The target was the bacterial chemotaxis response regulator protein-glutamate methylesterase 2.

Target sequence: MKKVRVLIIDDSHVIRDVLTEILNSSPGIEVVGTAEDPLIAREMIKQLNPDVLTLDIEMPRMDGITFLRNLMRLRPMPVVMISALTESNAEVTLTALELGAVDFIAKPSGDTEEGMNDYAEEIIAKVITASKANFKKAE

Starting minibinder sequence: SAKEKLLQLAMALLRFMRERSPRTLRKLERRARRVDRAIDRDGSVDPDVKRKMKALMLKALDIHRRNVRGEGTFAEAQAAMARTIRRIRAVISQ

Folding the sequences together gives this model.
Amino acid sequence: MKKVRVLIIDDSHVIRDVLTEILNSSPGIEVVGTAEDPLIAREMIKQLNPDVLTLDIEMPRMDGITFLRNLMRLRPMPVVMISALTESNAEVTLTALELGAVDFIAKPSGDTEEGMNDYAEEIIAKVITASKANFKKAE
Amino acid sequence: SAKEKLLQLAMALLRFMRERSPRTLRKLERRARRVDRAIDRDGSVDPDVKRKMKALMLKALDIHRRNVRGEGTFAEAQAAMARTIRRIRAVISQ
Repeated sequence: MKKVRVLIIDDSHVIRDVLTEILNSSPGIEVVGTAEDPLIAREMIKQLNPDVLTLDIEMPRMDGITFLRNLMRLRPMPVVMISALTESNAEVTLTALELGAVDFIAKPSGDTEEGMNDYAEEIIAKVITASKANFKKAE
Repeated sequence: SAKEKLLQLAMALLRFMRERSPRTLRKLERRARRVDRAIDRDGSVDPDVKRKMKALMLKALDIHRRNVRGEGTFAEAQAAMARTIRRIRAVISQ
């Protein structure tokens, strides 16, 4: 069975490492790259042609939403948002779903209320589910 | 604060909608009862705001519950939940 190829887009080295470890632990997923900002991400999407993106909603400030808006207009593809789920990020998360992001997950943190295994299972499941979403360019 | 707890519960209800799990729903319902008590005890919140917070909490729970039961499409349920969360944000900012 063909692995789901994931590009991780997040400005935090720690988050990129944690998500890479979690996603690569699944036999059905391969992290094909990580990008620290939208400009690098655009280049890597062209070079690697990933199946799914994980996209930091807070990277940097509103650039995540602008990146998503442009991506969904020009090259629609599955995106799972990463959000801190704070009060200040709630509206931005809702906007991302309206722009066509498939789903969202909470950022990994040391004070999460759930076990790390359950968290990893959620992320893996959401990435695999997102890879099955159908997207078509507007004409 | 009770306002923060309500918003966090609503976001959790949205977060776990796609899995459509009765077990997760029961956990979220237990959390909702704790939030309900926190709303009652929070002396810093106006009584009219408390009533609106509770009404919106019950609406969010109902949206999630109906989604677990497969009533309607996921897209419709997700949109309804997003609208409800926006109303919660408006109420708690009062």

All structures and effects on binding described here were computed, and none was measured.

The first step made two replacements in binder helix 1, Q to A at position 8 and M to I at position 11. Q8 had hydrogen-bonded to the backbone of target L85, while M11 lay against target A90, T93 and F104. The pair was predicted to be very harmful, and the binder could not be placed reliably. Alanine has no side-chain hydrogen bond to offer and isoleucine lacks methionine's flexible reach, so either could have been responsible.

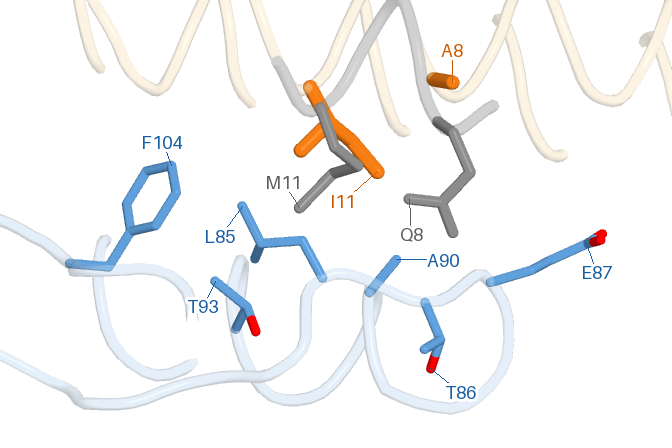
M to I at position 11 and Q to A at position 8 near target L85, A90, T93 and F104, with old side chains gray, new ones orange and target residues blue. Here and below, any dashes link polar atoms that lie close in one sampled model; the discussion ignores those that don't recur across predictions.

Again from the starting design, the next step changed A to D at position 82 in helix 4, where the alanine only grazed target L94. This variant was far inferior by the score and had no convincing bound arrangement. A carboxylate was probably costly to bury beside a leucine, especially with the target's acidic E98 nearby.

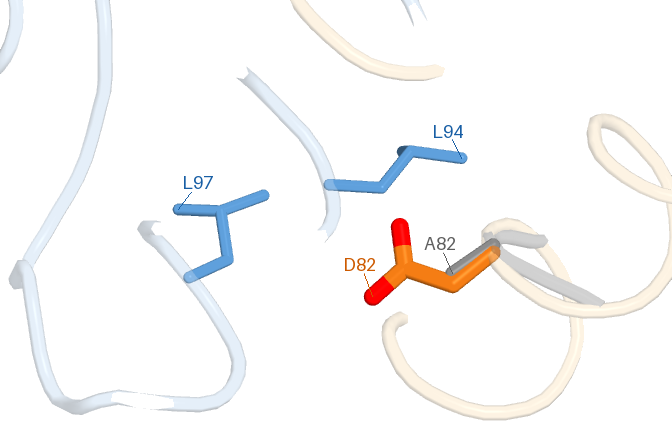
A to D at position 82, overlaid on the earlier design's pose beside target L94 and L97.

Three replacements then came together: Q to F at position 8, R to H at position 15 and F to R at position 16. Q8 had bonded to target L85, and F16 had brushed target E114 and E122. R15 had formed salt bridges with both glutamates, rested on target F104 and made a backbone hydrogen bond with target K126. The set was predicted to be harmful and left the docking uncertain. Lost polar contacts may have mattered, but the three effects could not be separated.

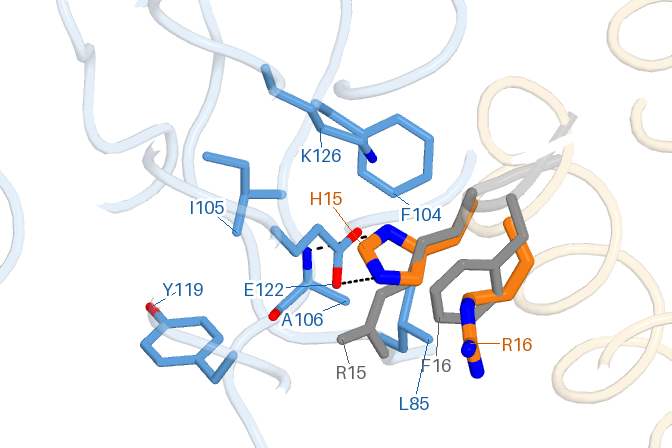
R to H at position 15 and F to R at position 16, with target F104, E122 and K126.

A single replacement followed, F to H at position 16, exchanging the ring that skimmed target E114 and E122. The result was far superior by the score and became the best design so far. H16 made no lasting contact with the target, so the contacts did not explain the gain.

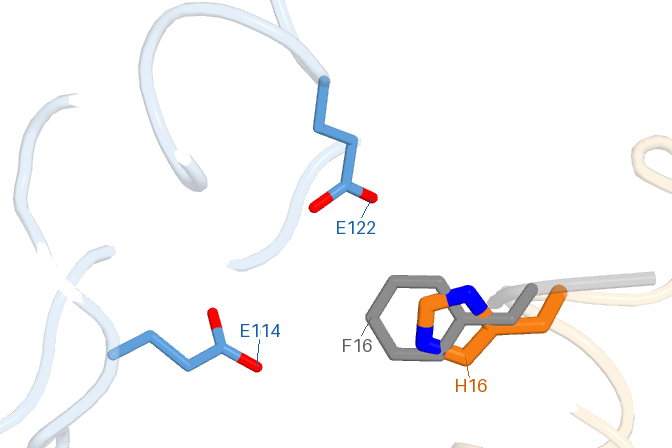
F to H at position 16, with target E114 and E122.

With H16 carried forward, the next step changed L to Y at position 14 and R to F at position 86. L14 had nestled against target L97 and F104, and R86 had lain across target L94 while pairing with E91 and E98. These replacements were predicted to be very harmful, and no trustworthy complex emerged. Tyrosine may have crowded the leucine's site, and phenylalanine could not supply the arginine's charge.

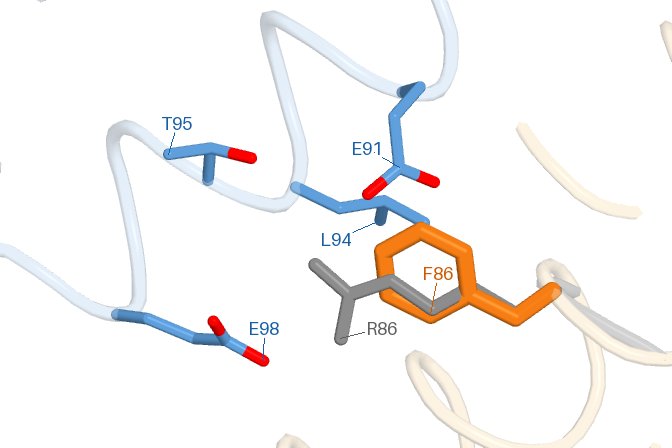
R to F at position 86, overlaid on the earlier design's pose near target E91, L94, T95 and E98.

Next came R to N at position 18 and R to V at position 86. R18 had hydrogen-bonded to the backbone of target V102 and formed a salt bridge with D103, while R86 bridged target E91 and E98. By the score the variant was far inferior, and its position on the target was unresolved. Removing two positive charges that faced carboxylates was a plausible cause, though neither loss was tested alone.

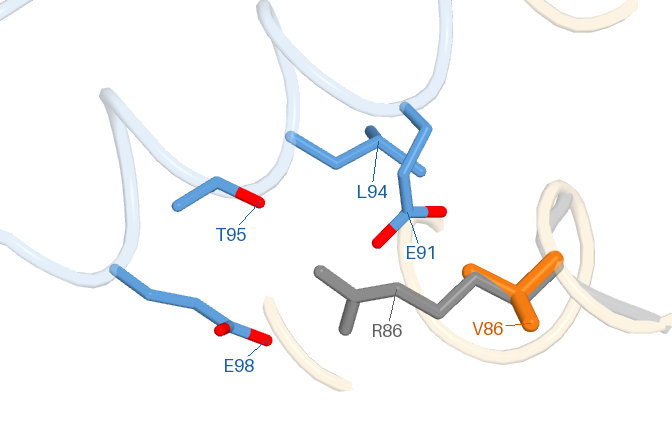
R to V at position 86, set on the earlier design's pose with target E91, L94 and E98.

Another step combined L to A at position 7 with I to T at position 85. L7 had touched target E87 and A90, and I85 had leaned on target L94. The combination was predicted to be very harmful, with no dependable binding mode. Both replacements took away nonpolar surface, which probably left this target helix less well covered.

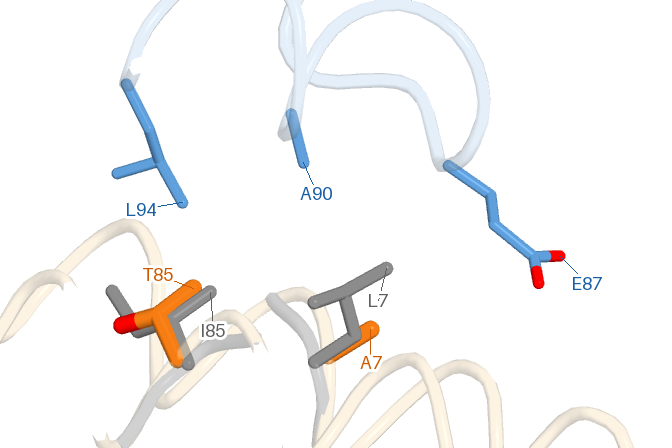
L to A at position 7 and I to T at position 85, overlaid on the earlier design's pose with target E87, A90 and L94.

Binder helix 4 then received A to V at position 82 and R to L at position 89. A82 had scarcely reached target L94, and R89 had lain against target E91 in a salt bridge. This variant was superior by the score and became the best design so far. V82 packed against target L94 and E98, and L89 still touched E91 without the charge pairing. Binder Q8 regained its hydrogen bond to target L85, and binder R86 added one to target T95. Better filling of the space beside L94 was a likely contribution, although the credit belonged to the pair.

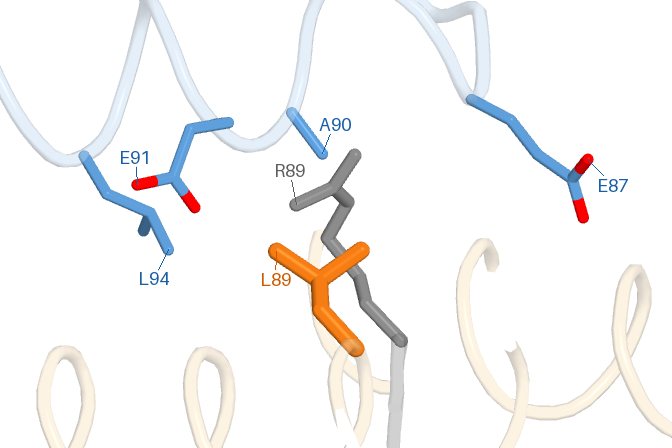
R to L at position 89, with target E87, A90, E91 and L94.

On the design now holding H16, V82 and L89, a step changed L to D at position 14, the leucine seated against target L97 and F104. It was predicted to be very harmful, and the binder had no well-defined placement. A charged group would presumably have had to shed water against these two hydrophobic side chains and get little in return.

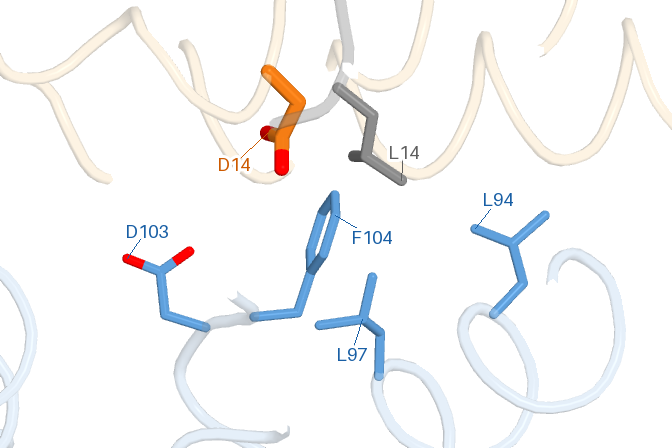
L to D at position 14, with target L94, L97, D103 and F104.

The following step changed L to F at position 7 and V to Y at position 82. L7 had contacted target E87 and A90, and V82 target L94 and E98. The result was inferior by the score. Both rings reached further, F7 adding target L85 and T86 and Y82 adding target L97. However, binder M11 lost target A90 and T93, and binder R86 lost its bond to target T95. The larger residues seemed to win their contacts at the expense of the surrounding fit.

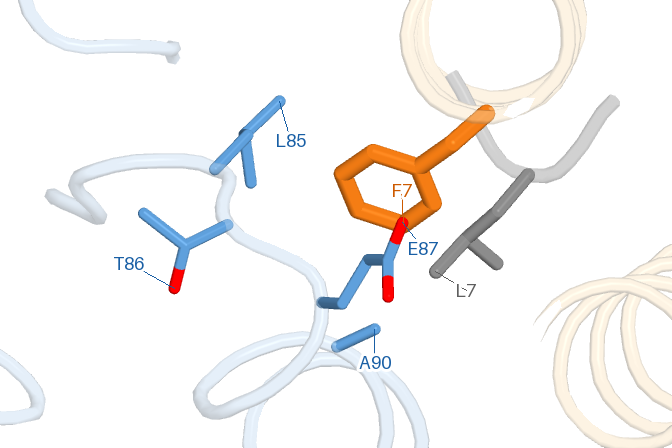
L to F at position 7, with target L85, T86, E87 and A90.

Helix 1 of the binder next took E to L at position 4, M to A at position 11 and R to L at position 18. E4 had no persistent partner, M11 had covered target A90, T93 and F104, and R18 had engaged target V102, D103 and T129. Together the replacements were predicted to be very harmful. L4 stayed clear of the target, A11 touched only target L85, and L18 met target V102, T129 and A130 without polar bonds. Binder Q78 gained a bond to the backbone of target A101 and binder V82 reached target L97, but binder L7, Q8 and L89 all lost contacts. That pattern suggested a binder shifted into a poorer seat.

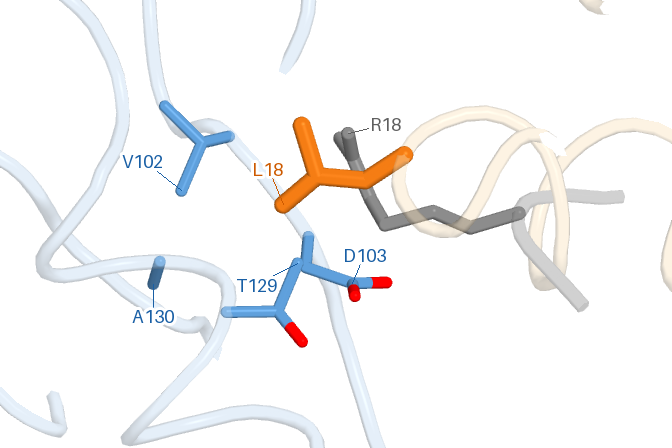
R to L at position 18, with target V102, D103, T129 and A130.

The replacement L to F at position 14 was then made alone, at the contact with target L97 and F104. It was far inferior by the score. F14 touched the same two residues, so the contacts offered no explanation. Possibly the broad, rigid ring fitted this space less comfortably than leucine.

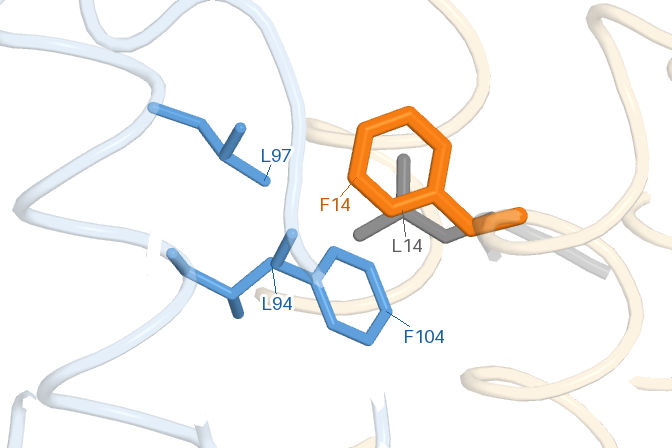
L to F at position 14, beside target L94, L97 and F104.

A further step at that site changed L to V at position 14, again replacing the leucine against target L97 and F104. This was predicted to be harmful. V14 kept F104 but no longer reached L97, while binder V82 picked up target L97 and binder M11 picked up target L94. Taken with aspartate and phenylalanine, valine suggested that the site needed leucine's size and shape as well as its hydrophobicity.

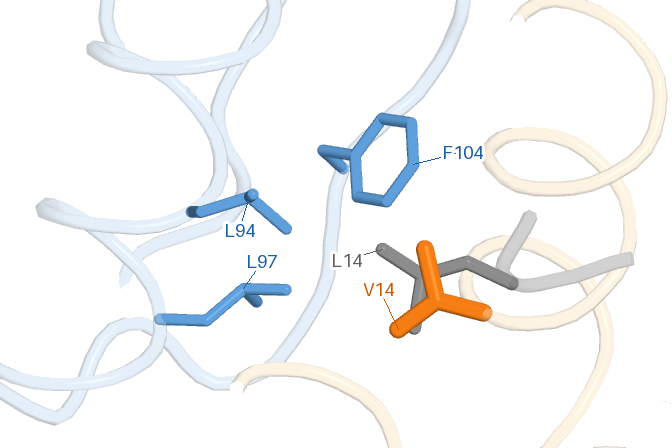
L to V at position 14, beside target L94, L97 and F104.

Then came R to D at position 15 and R to A at position 18. R15 had contacted target F104 and paired with E122, close to the like-charged K126, and R18 had held target V102, D103 and T129. The variant was inferior by the score. D15 kept the F104 contact and formed a salt bridge with K126, but now faced the negative E122. A18 hardly reached D103, and binder Q8 lost its bond to target L85. New contacts from binder Q78 to target V102 and from binder V82 to target L97 apparently did not compensate.

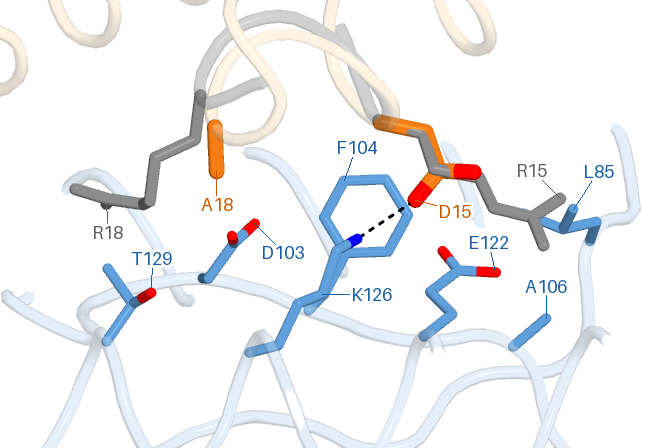
R to D at position 15 and R to A at position 18, with target D103, F104, E122 and K126.

Another pair was R to H at position 15 and R to V at position 86. R15 had formed its salt bridge with target E122, and R86 had engaged target E91, L94, T95 and E98. This step was predicted to be very harmful and gave no credible docked structure. Both new side chains were shorter and largely uncharged, so the loss of charge pairing was again a reasonable suspect.

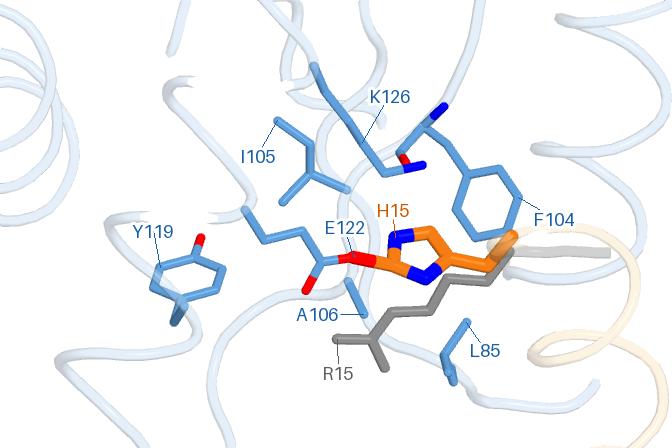
R to H at position 15, with target F104, Y119, E122 and K126.

The next step combined H to F at position 16, D to S at position 46 and V to I at position 82. Neither H16 nor the loop residue D46 had a stable target contact, whereas V82 lay against target L94 and E98. The combination was predicted to be helpful and became the best design so far. I82 spanned target L94, L97 and E98, and binder R86 added packing against target E91. F16 only brushed target E122, and S46 made no consistent contact. Isoleucine's extra carbon was the most visible explanation, but it was not isolated. The return of phenylalanine showed that histidine was not essential in this setting.

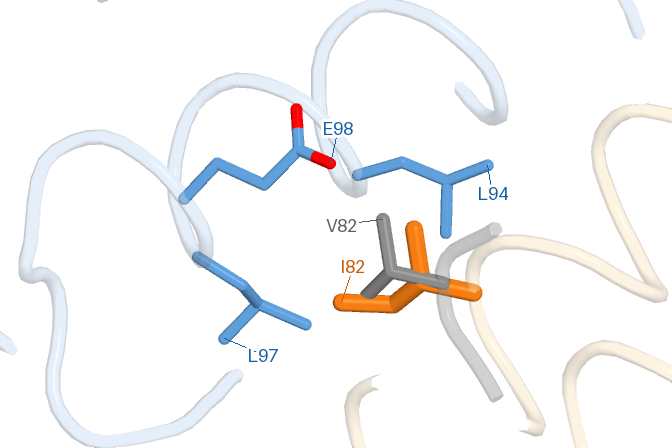
V to I at position 82, with target L94, L97 and E98.

With F16, S46, I82 and L89 in place, a step changed A to S at position 12, a helix 1 residue with no regular target partner. The replacement was predicted to be harmless, leaving the design about level, and was not kept. S12 also stayed off the target, which probably explained the tolerance.

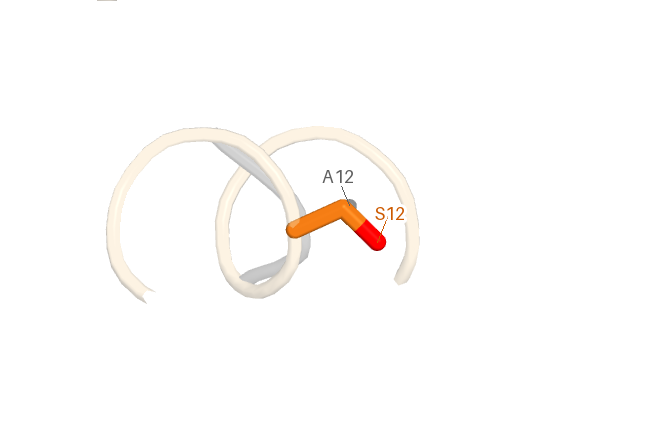
A to S at position 12, with no target residue near enough to draw.

In binder helix 2, V to I at position 35 altered another residue that made no sustained contact with the target. The variant was about equal by the score and was not carried forward. I35 likewise found no target partner, and the binder appeared to accommodate the extra carbon.

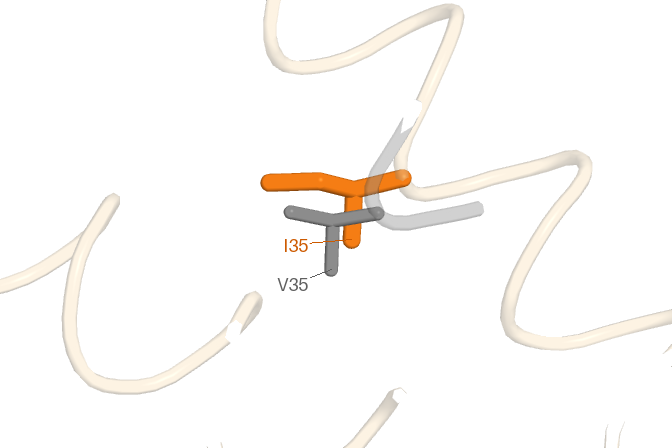
V to I at position 35, with no target residue within drawing range.

A step then paired F to G at position 16 with R to M at position 18. F16 had lightly touched target E122, and R18 had bonded to the backbone of target V102 and the carboxylate of D103. The pair was predicted to be harmful. G16 had no lasting target contact, and M18 rested on target V102 and T129 without either polar interaction. Nonpolar packing may have been a poor substitute for those bonds, and glycine may also have loosened the helix.

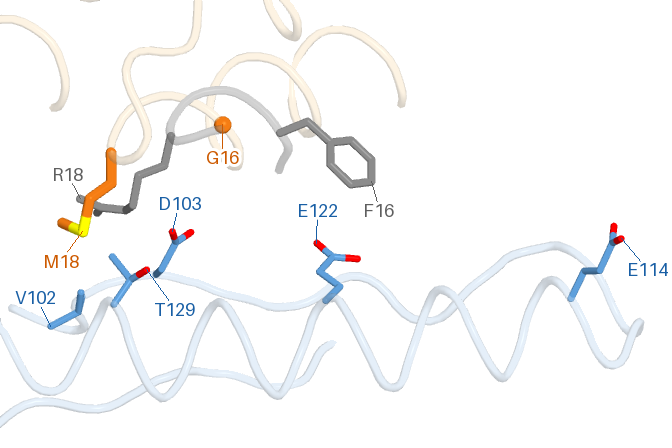
R to M at position 18 and F to G at position 16, with target V102, D103, E122 and T129.

The best design overall differed from the start by D to S at position 46, A to I at position 82 and R to L at position 89. It was far superior to the start by the score, and its interface was modelled with confidence.

Final sequence: SAKEKLLQLAMALLRFMRERSPRTLRKLERRARRVDRAIDRDGSVSPDVKRKMKALMLKALDIHRRNVRGEGTFAEAQAAMIRTIRRILAVISQ

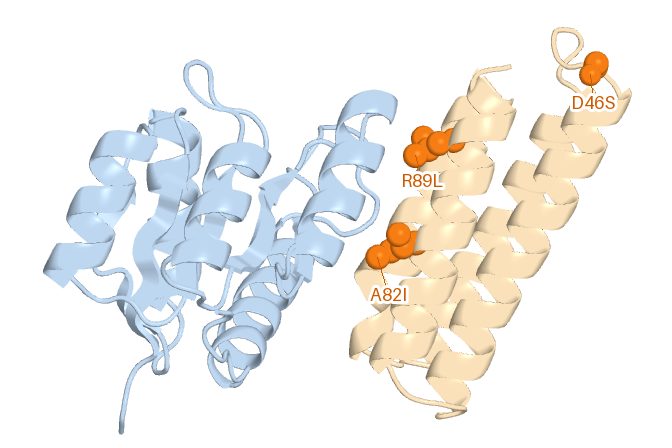
The whole final complex, with the target pale blue, the binder pale orange and the side chains that differ from the start as orange spheres.

The predictions favored a closely fitted hydrophobic center, presented by binder helices 1 and 4. Methionine at position 11 covered target A90, T93 and F104, and leucine at 14 met target L97 and F104. Isoleucines at 82 and 85 shared target L94, with leucines at 7 and 89 extending the contact. The evidence was cleanest at position 14, where charged, larger and smaller residues each fared worse alone. At 82, medium-sized branched side chains appeared in two improved designs, always alongside other replacements.

Around that center, the predictions favored long polar side chains: arginine at 15 for target E122, arginine at 18 for target V102 and D103, arginine at 86 for target E91, T95 and E98, and glutamine at 8 for the backbone of target L85. Support for these came from contacts and combined replacements only. Positions 12 and 35 tolerated conservative changes, and position 16 showed no consistent preference between histidine and phenylalanine. The computed outcomes argued against aspartate at 14 or 82, aromatic rings at 7, 14 or 82, trimming the central hydrophobic side chains, and giving up the arginines at 15, 18 and 86.